User: How can a small helical binder grip a site where aromatic rings, many on loops, sit among polar groups that need hydrogen-bond partners? The target is a copper-binding protein MbnP-like domain-containing protein from a Flavobacteriales bacterium.

Target sequence: MNSKNLLLLASMAIAITACKKDDDPAPTPAPAGNNTATVKMAFTFMNGTAPFDMNASYQDGAGHAFRFSGLKFYVSDIHLTDDGGATVGEFHDTYLLVDAGGTNDFTLGAISAAHIHEAHFALGLESAVNHADPLAAEYPLNVPDMHWSWNPTAGYKFLLIEGKVDGNSDGDYDDAEDLDVQYHCATDAMFRETHEHIHADADAGTTVTLQAKVDVGVIISGLDLLANPTAHGGGANNALAMDSLVTAIDEM

Starting binder: DKEEKKRRVEEVGRYYMARKNAAPDGSLSDEDKAEINRLLFELMDAIFAGDDAAVERIKAELDAILR

Modelled complex:
């Protein structure tokens, strides 16, 4: 009765042992087989057409100068489709922590050779993962900055924006009018599903990298960081930031 | 000032979490637990805003749930 199920369980057990960490030193990818390709995903932080610079000032939605000190978000529930919408890759147990201060070149795994037309993914973490214990989790779900150690039941920060807003717009962040900014977007209601038109050929025996950009100006374009310098949890300003993040991610 | 506010959030947060964790089994509904978490988020925002009136109001709401 269950011999088909036992065979499926053995196959899934092999998949279950796959490493899901994405910010450790990348494991050496298994060589692509004769009929498979290795798929990677990379995120490049930009402002419009210019590279992101952590030391630069950017404008919020109300025209206030803002300098980032931290920008991080989770990408999850990744799957890839061809031009006809057929699934050509699935990475549902892979979690990425995209970090503007770090390296964002992630190995997803191997797929059968295919043309990739779209990448589908979530921003944040599904409810079951969001409410699991971070202290028992593996990287990147154990990063202290991305949850509250004093309240593990609050779930994860799906999006972290930190920095200073320049209260007098003089480009000097030392003034008494400058405010610390903390947007820690959390709760299940902040979860976002999206897709990006990212064309790539996953040719047999090759490694292909899906190239996405993240426009930091778009992320803050709906916000008034001087009037609302903090937003913890899933309030209206958190939702604005999450929706702007959806818009900020695009194909390179 | 930012580090002092962060320390204040962690201190008061640990205090209320300890009271929540010390509550007898079944004395807090799932709705109560969700409201405690919502109020703790509002408390963080109030502390960072320096809104002492909101801090005291939110602490009173937490105290009412936790008795």
């Amino acid at each position: 009765m269950n011999s088909k199920n036992l065979l499926l369980l053995a196959s899934m057990a092999i998949a279950i042992t796959a490493c899901k960490k994405d910010d450790d030193p990348a494991p050496t990818p298994a060589p692509a087989g004769n009929n498979t390709a290795t798929v990677k995903m990379a995120f490049t932080f930009m402002n419009g057409t210019a590279p992101f610079d952590m030391n630069a000032s950017y404008q919020d939605g109300a025209g206030h100068a803002f300098r980032f000190s931290g920008l991080k978000f989770y990408v999850s529930d990744i799957h890839l489709t061809d031009d006809g919408g057929a699934t050509v890759g699935e990475f549902h147990d892979t979690y990425l922590l995209v970090d503007a201060g770090g390296t964002n070149d992630f190995t997803l795994g191997a797929i059968s050779a295919a043309h990739i037309h779209e990448a589908h993914f979530a921003l944040g973490l599904e409810s079951a993962v969001n409410h699991a214990d971070p202290l028992a989790a593996e990287y990147p779900l154990n990063v202290p900055d991305m949850h509250w150690s004093w309240n593990p039941t609050a779930g994860y920060k799906f999006l972290l924006i930190e920095g200073k807003v320049d209260g007098n717009s003089d480009g000097d962040y030392d003034d008494a009018e400058d405010l610390d900014v903390q947007y820690h977007c959390a709760t299940d209601a902040m979860f976002r599903e999206t897709h990006e038109h990212i064309h790539a050929d996953a040719d047999a025996g090759t490694t292909v990298t899906l190239q996405a950009k993240v426009d930091v100006g778009v992320i803050i374009s709906g916000l008034d960081l001087l009037a609302n310098p903090t937003a913890h949890g899933g309030g209206a300003n958190n939702a604005l930031a999450m929706d702007s993040l959806v818009t900020a991610i695009d194909e390179m | 000032d930012k580090e002092e506010k962060k320390r204040r959030v962690e201190e008061v947060g640990r205090y209320y979490m300890a009271r929540k964790n010390a509550a007898p089994d079944g004395s807090l509904s799932d709705e109560d637990k969700a409201e405690i978490n919502r109020l703790l988020f509002e408390l963080m925002d109030a502390i960072f805003a320096g809104d002492d009136a909101a801090v005291e109001r939110i602490k009173a709401e937490l105290d009412a749930i936790l008795r």

Model: It has to cover the rings without stranding the polar groups. The binder's first helix lies against target Trp150, while its second reaches Trp148 and His232. The binder has 67 residues, so higher numbers always belong to the target. All structures and outcomes here are computed predictions, untested by experiment. Each variant is compared with the parent sequence, meaning the best design so far.

User: What happens with p.Glu10Lys and p.Phe41Trp together?

Model: The modelled interface deteriorates sharply. In the parent sequence, Glu10 on the first helix touches target Trp150, and Phe41 on the second nestles among Trp148, Ala154, His232 and Gly233. The variant cannot be placed reliably. A larger ring may not fit, but the charge reversal could also contribute.

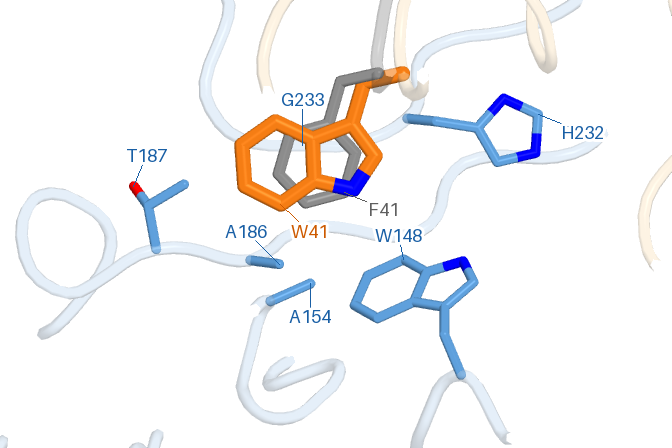
The p.Phe41Trp change, old side chain gray and new orange, with target residues including Trp148, Ala154 and His232 in blue. These views use one predicted model apiece and draw its polar contacts as dashes; the description keeps to bonds found in a majority of the models.

User: What about p.Met44Arg with p.Asp45Pro?

Model: This pair makes the modelled interface deteriorate greatly, leaving the binder's position uncertain. Met44 ordinarily rests against target Trp148, Trp150 and His232, while Asp45 hydrogen-bonds to the side chain and backbone of His232. Proline cannot make those bonds and may distort the second helix; arginine brings bulk and positive charge.

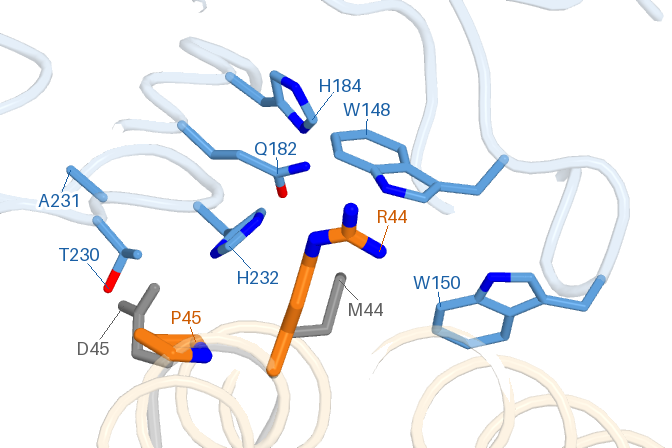
The p.Met44Arg and p.Asp45Pro changes, overlaid on the parent pose, near target Trp148, Trp150 and His232.

User: And p.Phe41Leu alone?

Model: The modelled interface deteriorates severely. Leucine keeps target Trp148 but loses Ala154, His232 and Gly233. Elsewhere, Asp45 gains contact with Ala231 and Glu10 leaves Trp150. Being hydrophobic is apparently not enough here: the ring's reach and flat shape seem to matter.

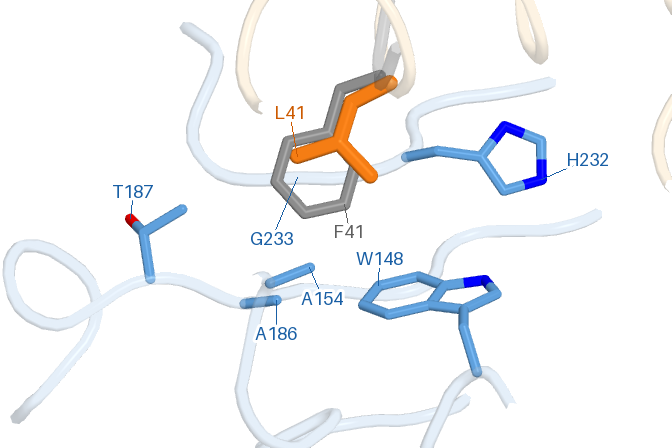
The p.Phe41Leu change among target Trp148, Ala154, His232 and Gly233.

User: How does p.Lys20Leu with p.Asp45Arg fare?

Model: There is a large deterioration in the modelled interface, and no dependable pose. Lys20 only grazes target Thr153, so suspicion falls on replacing Asp45, the hydrogen-bond partner of His232, with a long cation. The pair does not separate the effects.

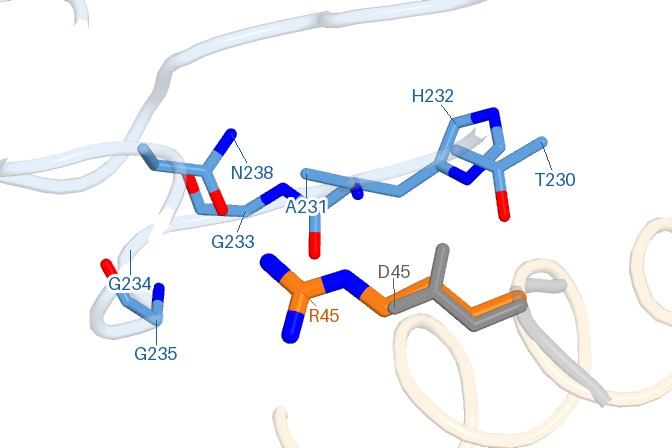
The p.Asp45Arg change, overlaid on the parent pose, beside target Thr230, Ala231 and His232.

User: What do p.Met17Ser and p.Phe41Asn do?

Model: With these, the modelled interface deteriorates markedly, and the docking becomes uncertain. Met17 on the first helix covers target Trp150 and Asn151, while Phe41 spans Trp148 and His232. Small polar replacements probably strip useful packing surface, though neither can be blamed individually.

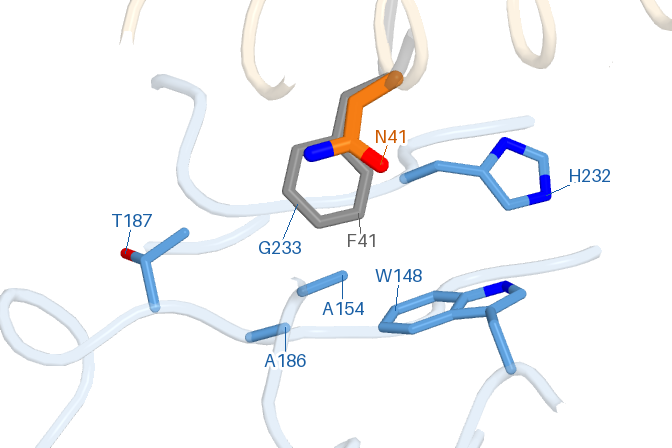
The p.Phe41Asn change, overlaid on the parent pose, with target Trp148, Ala154 and His232.

User: What about p.Gly13Phe in the first helix?

Model: The modelled interface deteriorates substantially. Glycine hardly reaches target Trp150, whereas phenylalanine lies against both Trp150 and Asn151, and Phe41 gains Thr187. However, Met17 loses Trp150, Lys2 loses Asp180, and Asn37 loses its hydrogen bond to Asn151. The added bulk seems to displace existing contacts.

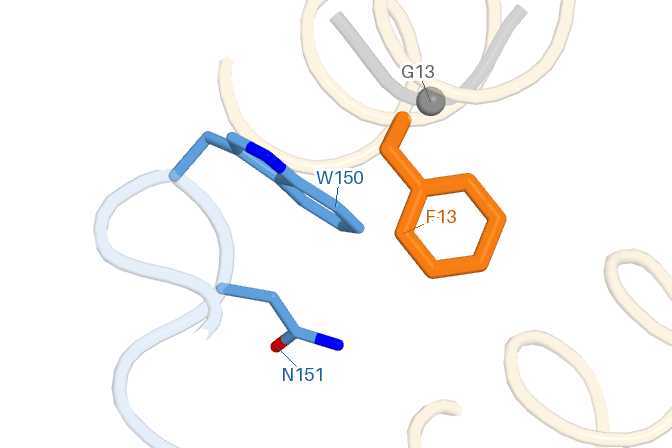
The p.Gly13Phe change beside target Trp150 and Asn151.

User: And p.Met17Phe with p.Asp45Ile?

Model: A steep deterioration of the modelled interface follows, with no trustworthy placement. A rigid ring replaces flexible methionine beside target Trp150 and Asn151, and isoleucine cannot reproduce aspartate's hydrogen bonds to His232. Either could be responsible.

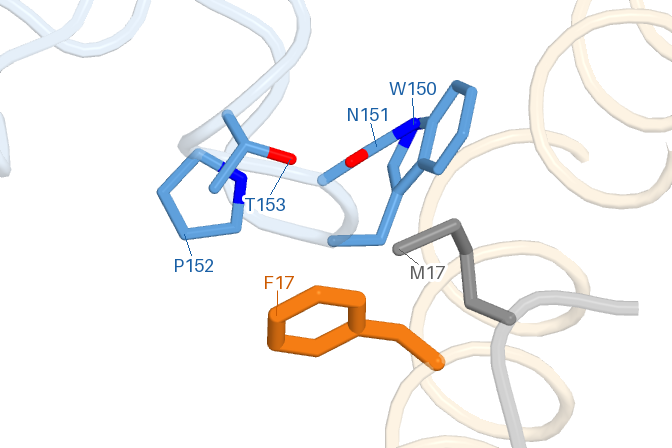
The p.Met17Phe change near target Trp150, Asn151 and Thr153.

User: What comes of p.Phe41Tyr with p.Phe48Asn?

Model: The modelled interface deteriorates greatly. Tyr41 keeps target Trp148, His232 and Gly233, adds Thr187, and hydrogen-bonds to the Ala154 backbone. Asn48, further along the second helix, only brushes Gln182, Thr230 and His232, which Phe48 covers. That loss may outweigh the new bond, although tyrosine could carry its own cost.

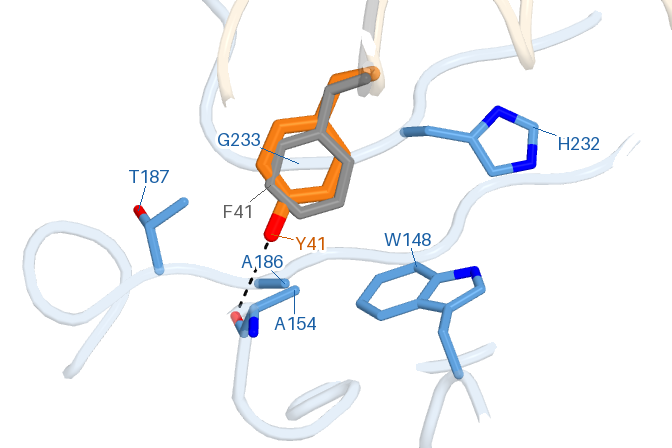
The p.Phe41Tyr change among target Trp148, Ala154, Thr187 and His232.

User: What does p.Met17Val do?

Model: The modelled interface improves, and this variant becomes the parent sequence. Valine touches target Trp150 and Asn151 just as methionine does, so the contacts do not explain the gain.

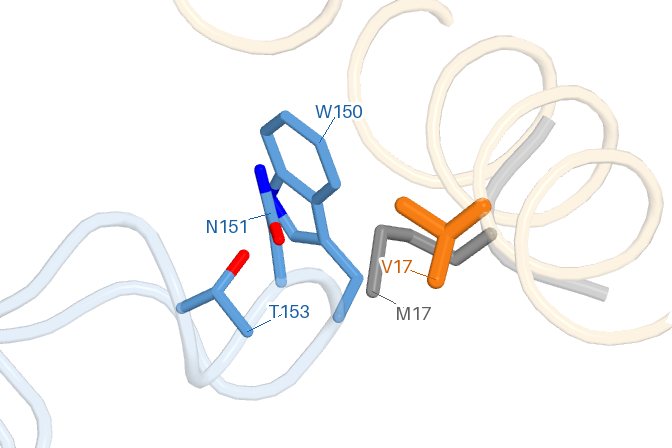
The p.Met17Val change beside target Trp150, Asn151 and Thr153.

User: How about p.Met44Glu with p.Ala49Gln?

Model: Together they improve the modelled interface, and both are carried forward. Glu44 gives up methionine's packing against target Trp148 and Trp150 but hydrogen-bonds to Trp148 and His232. Gln49 bonds to Thr230, where alanine has no lasting contact. Meanwhile, Val17 loses Trp150, and Phe48 loses Thr230 and His232. Tryptophan and histidine rings carry NH groups, which plausibly suit a carboxylate, but the credit belongs to the pair.

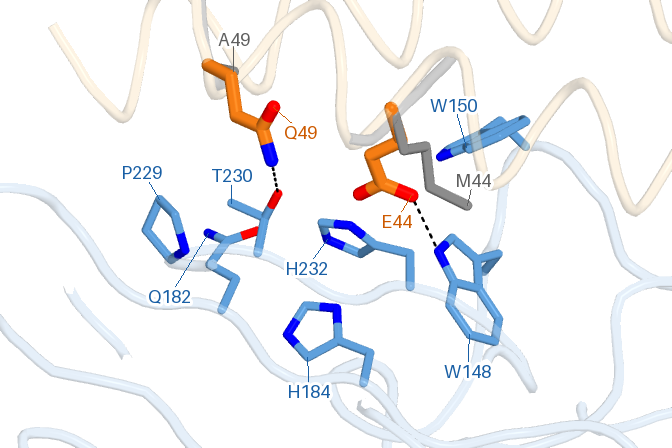
The p.Met44Glu and p.Ala49Gln changes with target Trp148, Thr230 and His232.

User: What follows from p.Lys2Glu and p.Asp45Lys?

Model: The modelled interface deteriorates sharply. Lys2 lies against target Asp180, whereas Glu2 brings negative charge near Asp180 and Glu162. Asp45 in this parent sequence hydrogen-bonds to Thr230 and His232; Lys45 merely touches Thr230. Phe48 gains Asp180, but the bonds from Glu44 to His232, Gln49 to Thr230 and Asn37 to the Thr153 backbone disappear. Both repulsion and a disrupted polar network may contribute.

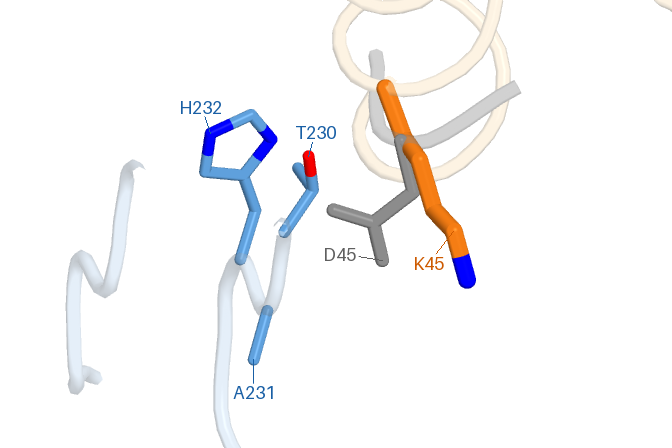
The p.Asp45Lys change beside target Thr230, Ala231 and His232.

User: And p.Lys20Met with p.Phe41Gln?

Model: Here the modelled interface deteriorates severely. Lys20 now hydrogen-bonds to target Thr153, which methionine scarcely reaches. Gln41 keeps His232 and Gly233 but loses Trp148 and Ala154, and Asn37 loses its bond to the Thr153 backbone. The pair appears to loosen that side of the site.

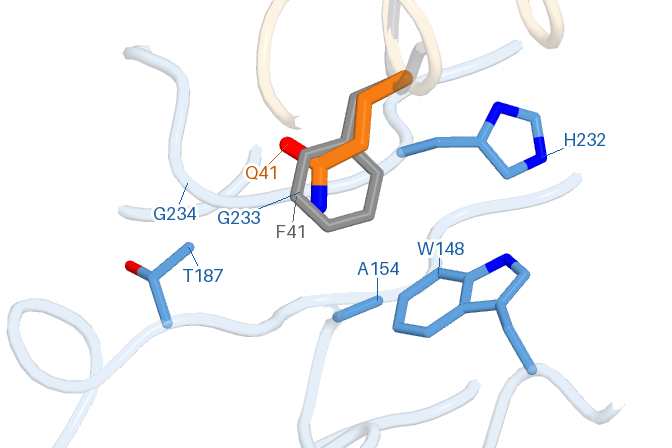
The p.Phe41Gln change among target Trp148, Ala154, His232 and Gly233.

User: What about p.Glu44Met with p.Asp45Gln?

Model: The deterioration in the modelled interface is large, and no reliable pose emerges. The variant removes the carboxylates that bond to target Trp148, Thr230 and His232. Since the starting binder docks with Met44, losing Asp45 is the likelier cause of the uncertain placement, though that is an inference.

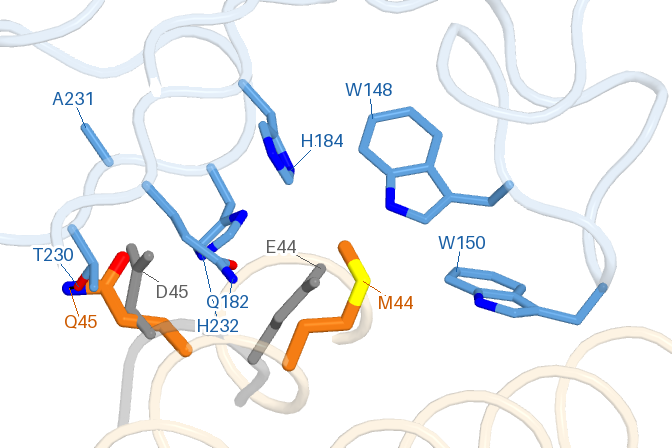
The p.Glu44Met and p.Asp45Gln changes near target Trp148, Thr230 and His232.

User: How does p.Glu42Asp fare?

Model: The modelled interface is essentially unchanged, so the parent sequence stays. Neither acid at this second-helix position keeps contact with the target, and the charge is conserved.

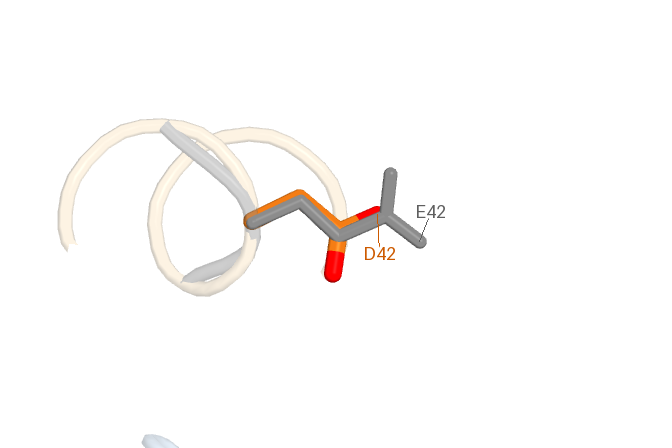
The p.Glu42Asp change, with no target residue close enough to draw.

User: What happens with p.Asn37Leu and p.Phe48Arg?

Model: The modelled interface improves, and both changes enter the parent sequence. Leu37 exchanges asparagine's hydrogen bonds to target Asn151 and Thr153 for packing against Ala154. Arg48 retains phenylalanine's contact with Gln182 and adds a hydrogen bond to it. Phe41 also gains Thr187, and Gln49 gains Pro229. Leucine plausibly suits alanine's methyl group, and arginine suits glutamine's amide oxygen, but their separate effects are unknown.

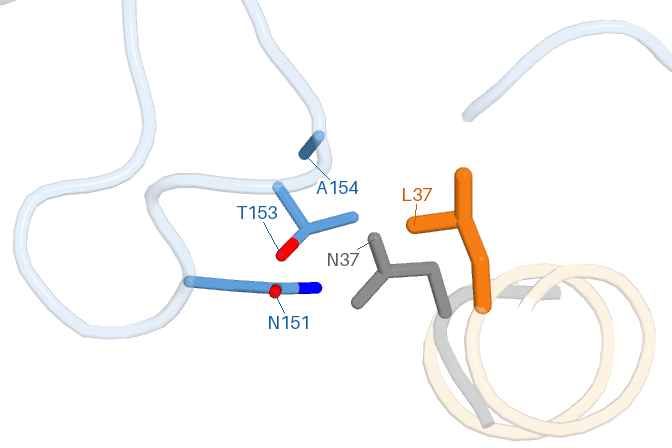
The p.Asn37Leu change beside target Asn151, Thr153 and Ala154.

User: What about p.Val17Met with p.Arg48Phe?

Model: These reversions make the modelled interface deteriorate. Met17 adds target Trp150 to valine's Asn151 contact, and Phe48 touches Gln182 and Thr230, but the hydrogen bond to Gln182 goes, as does Gln49's contact with Pro229. The extra packing apparently does not compensate.

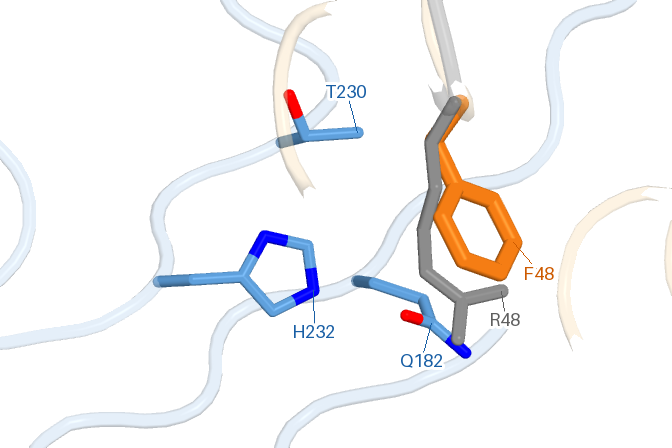
The p.Arg48Phe change near target Gln182, Thr230 and His232.

User: And p.Phe41Met?

Model: The modelled interface deteriorates. Methionine preserves contact with target Trp148, Ala154, His232 and Gly233, but misses Thr187. A flexible chain probably fills this space less well than a flat ring.

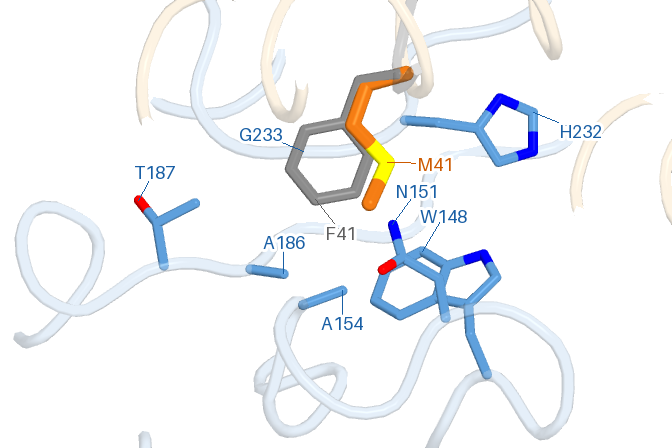
The p.Phe41Met change among target Trp148, Ala154, Thr187 and His232.

User: Which design comes out best overall?

Model: The one carrying p.Met17Val, p.Asn37Leu, p.Met44Glu, p.Phe48Arg and p.Ala49Gln. Its modelled interface improves greatly on the start and is predicted with confidence.

Final sequence: DKEEKKRRVEEVGRYYVARKNAAPDGSLSDEDKAEILRLLFELEDAIRQGDDAAVERIKAELDAILR

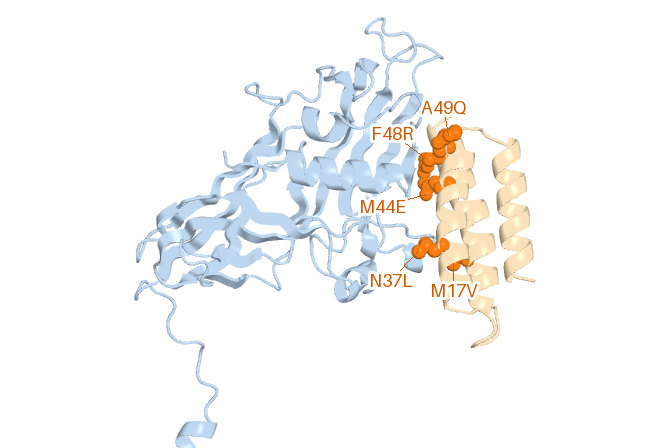
The whole final complex, target pale blue and binder pale orange, with side chains that differ from the start as orange spheres.

User: What does this target want from a binder?

Model: The predictions favor a second helix built around Phe41, set among target Trp148, Ala154, Thr187, His232 and Gly233. Beside it they favor carboxylates: Glu44 for Trp148 and His232, and Asp45 for Thr230 and His232. Around that core, nonpolar Leu37 meets Ala154, while Arg48 and Gln49 hydrogen-bond to Gln182 and Thr230. Support for positions 37, 44, 45, 48 and 49 comes only from paired changes.

On the first helix, the predictions favor compact Val17 by target Asn151 and tiny Gly13, with Val9, Glu10 and Arg14 against Trp150 and Lys2 near Asp180. They disfavor a bulky ring at position 13 and, more tentatively, an acid at position 2. Above all, they argue against replacing Phe41 or Asp45, since the modelled interface deteriorates in every variant that alters either.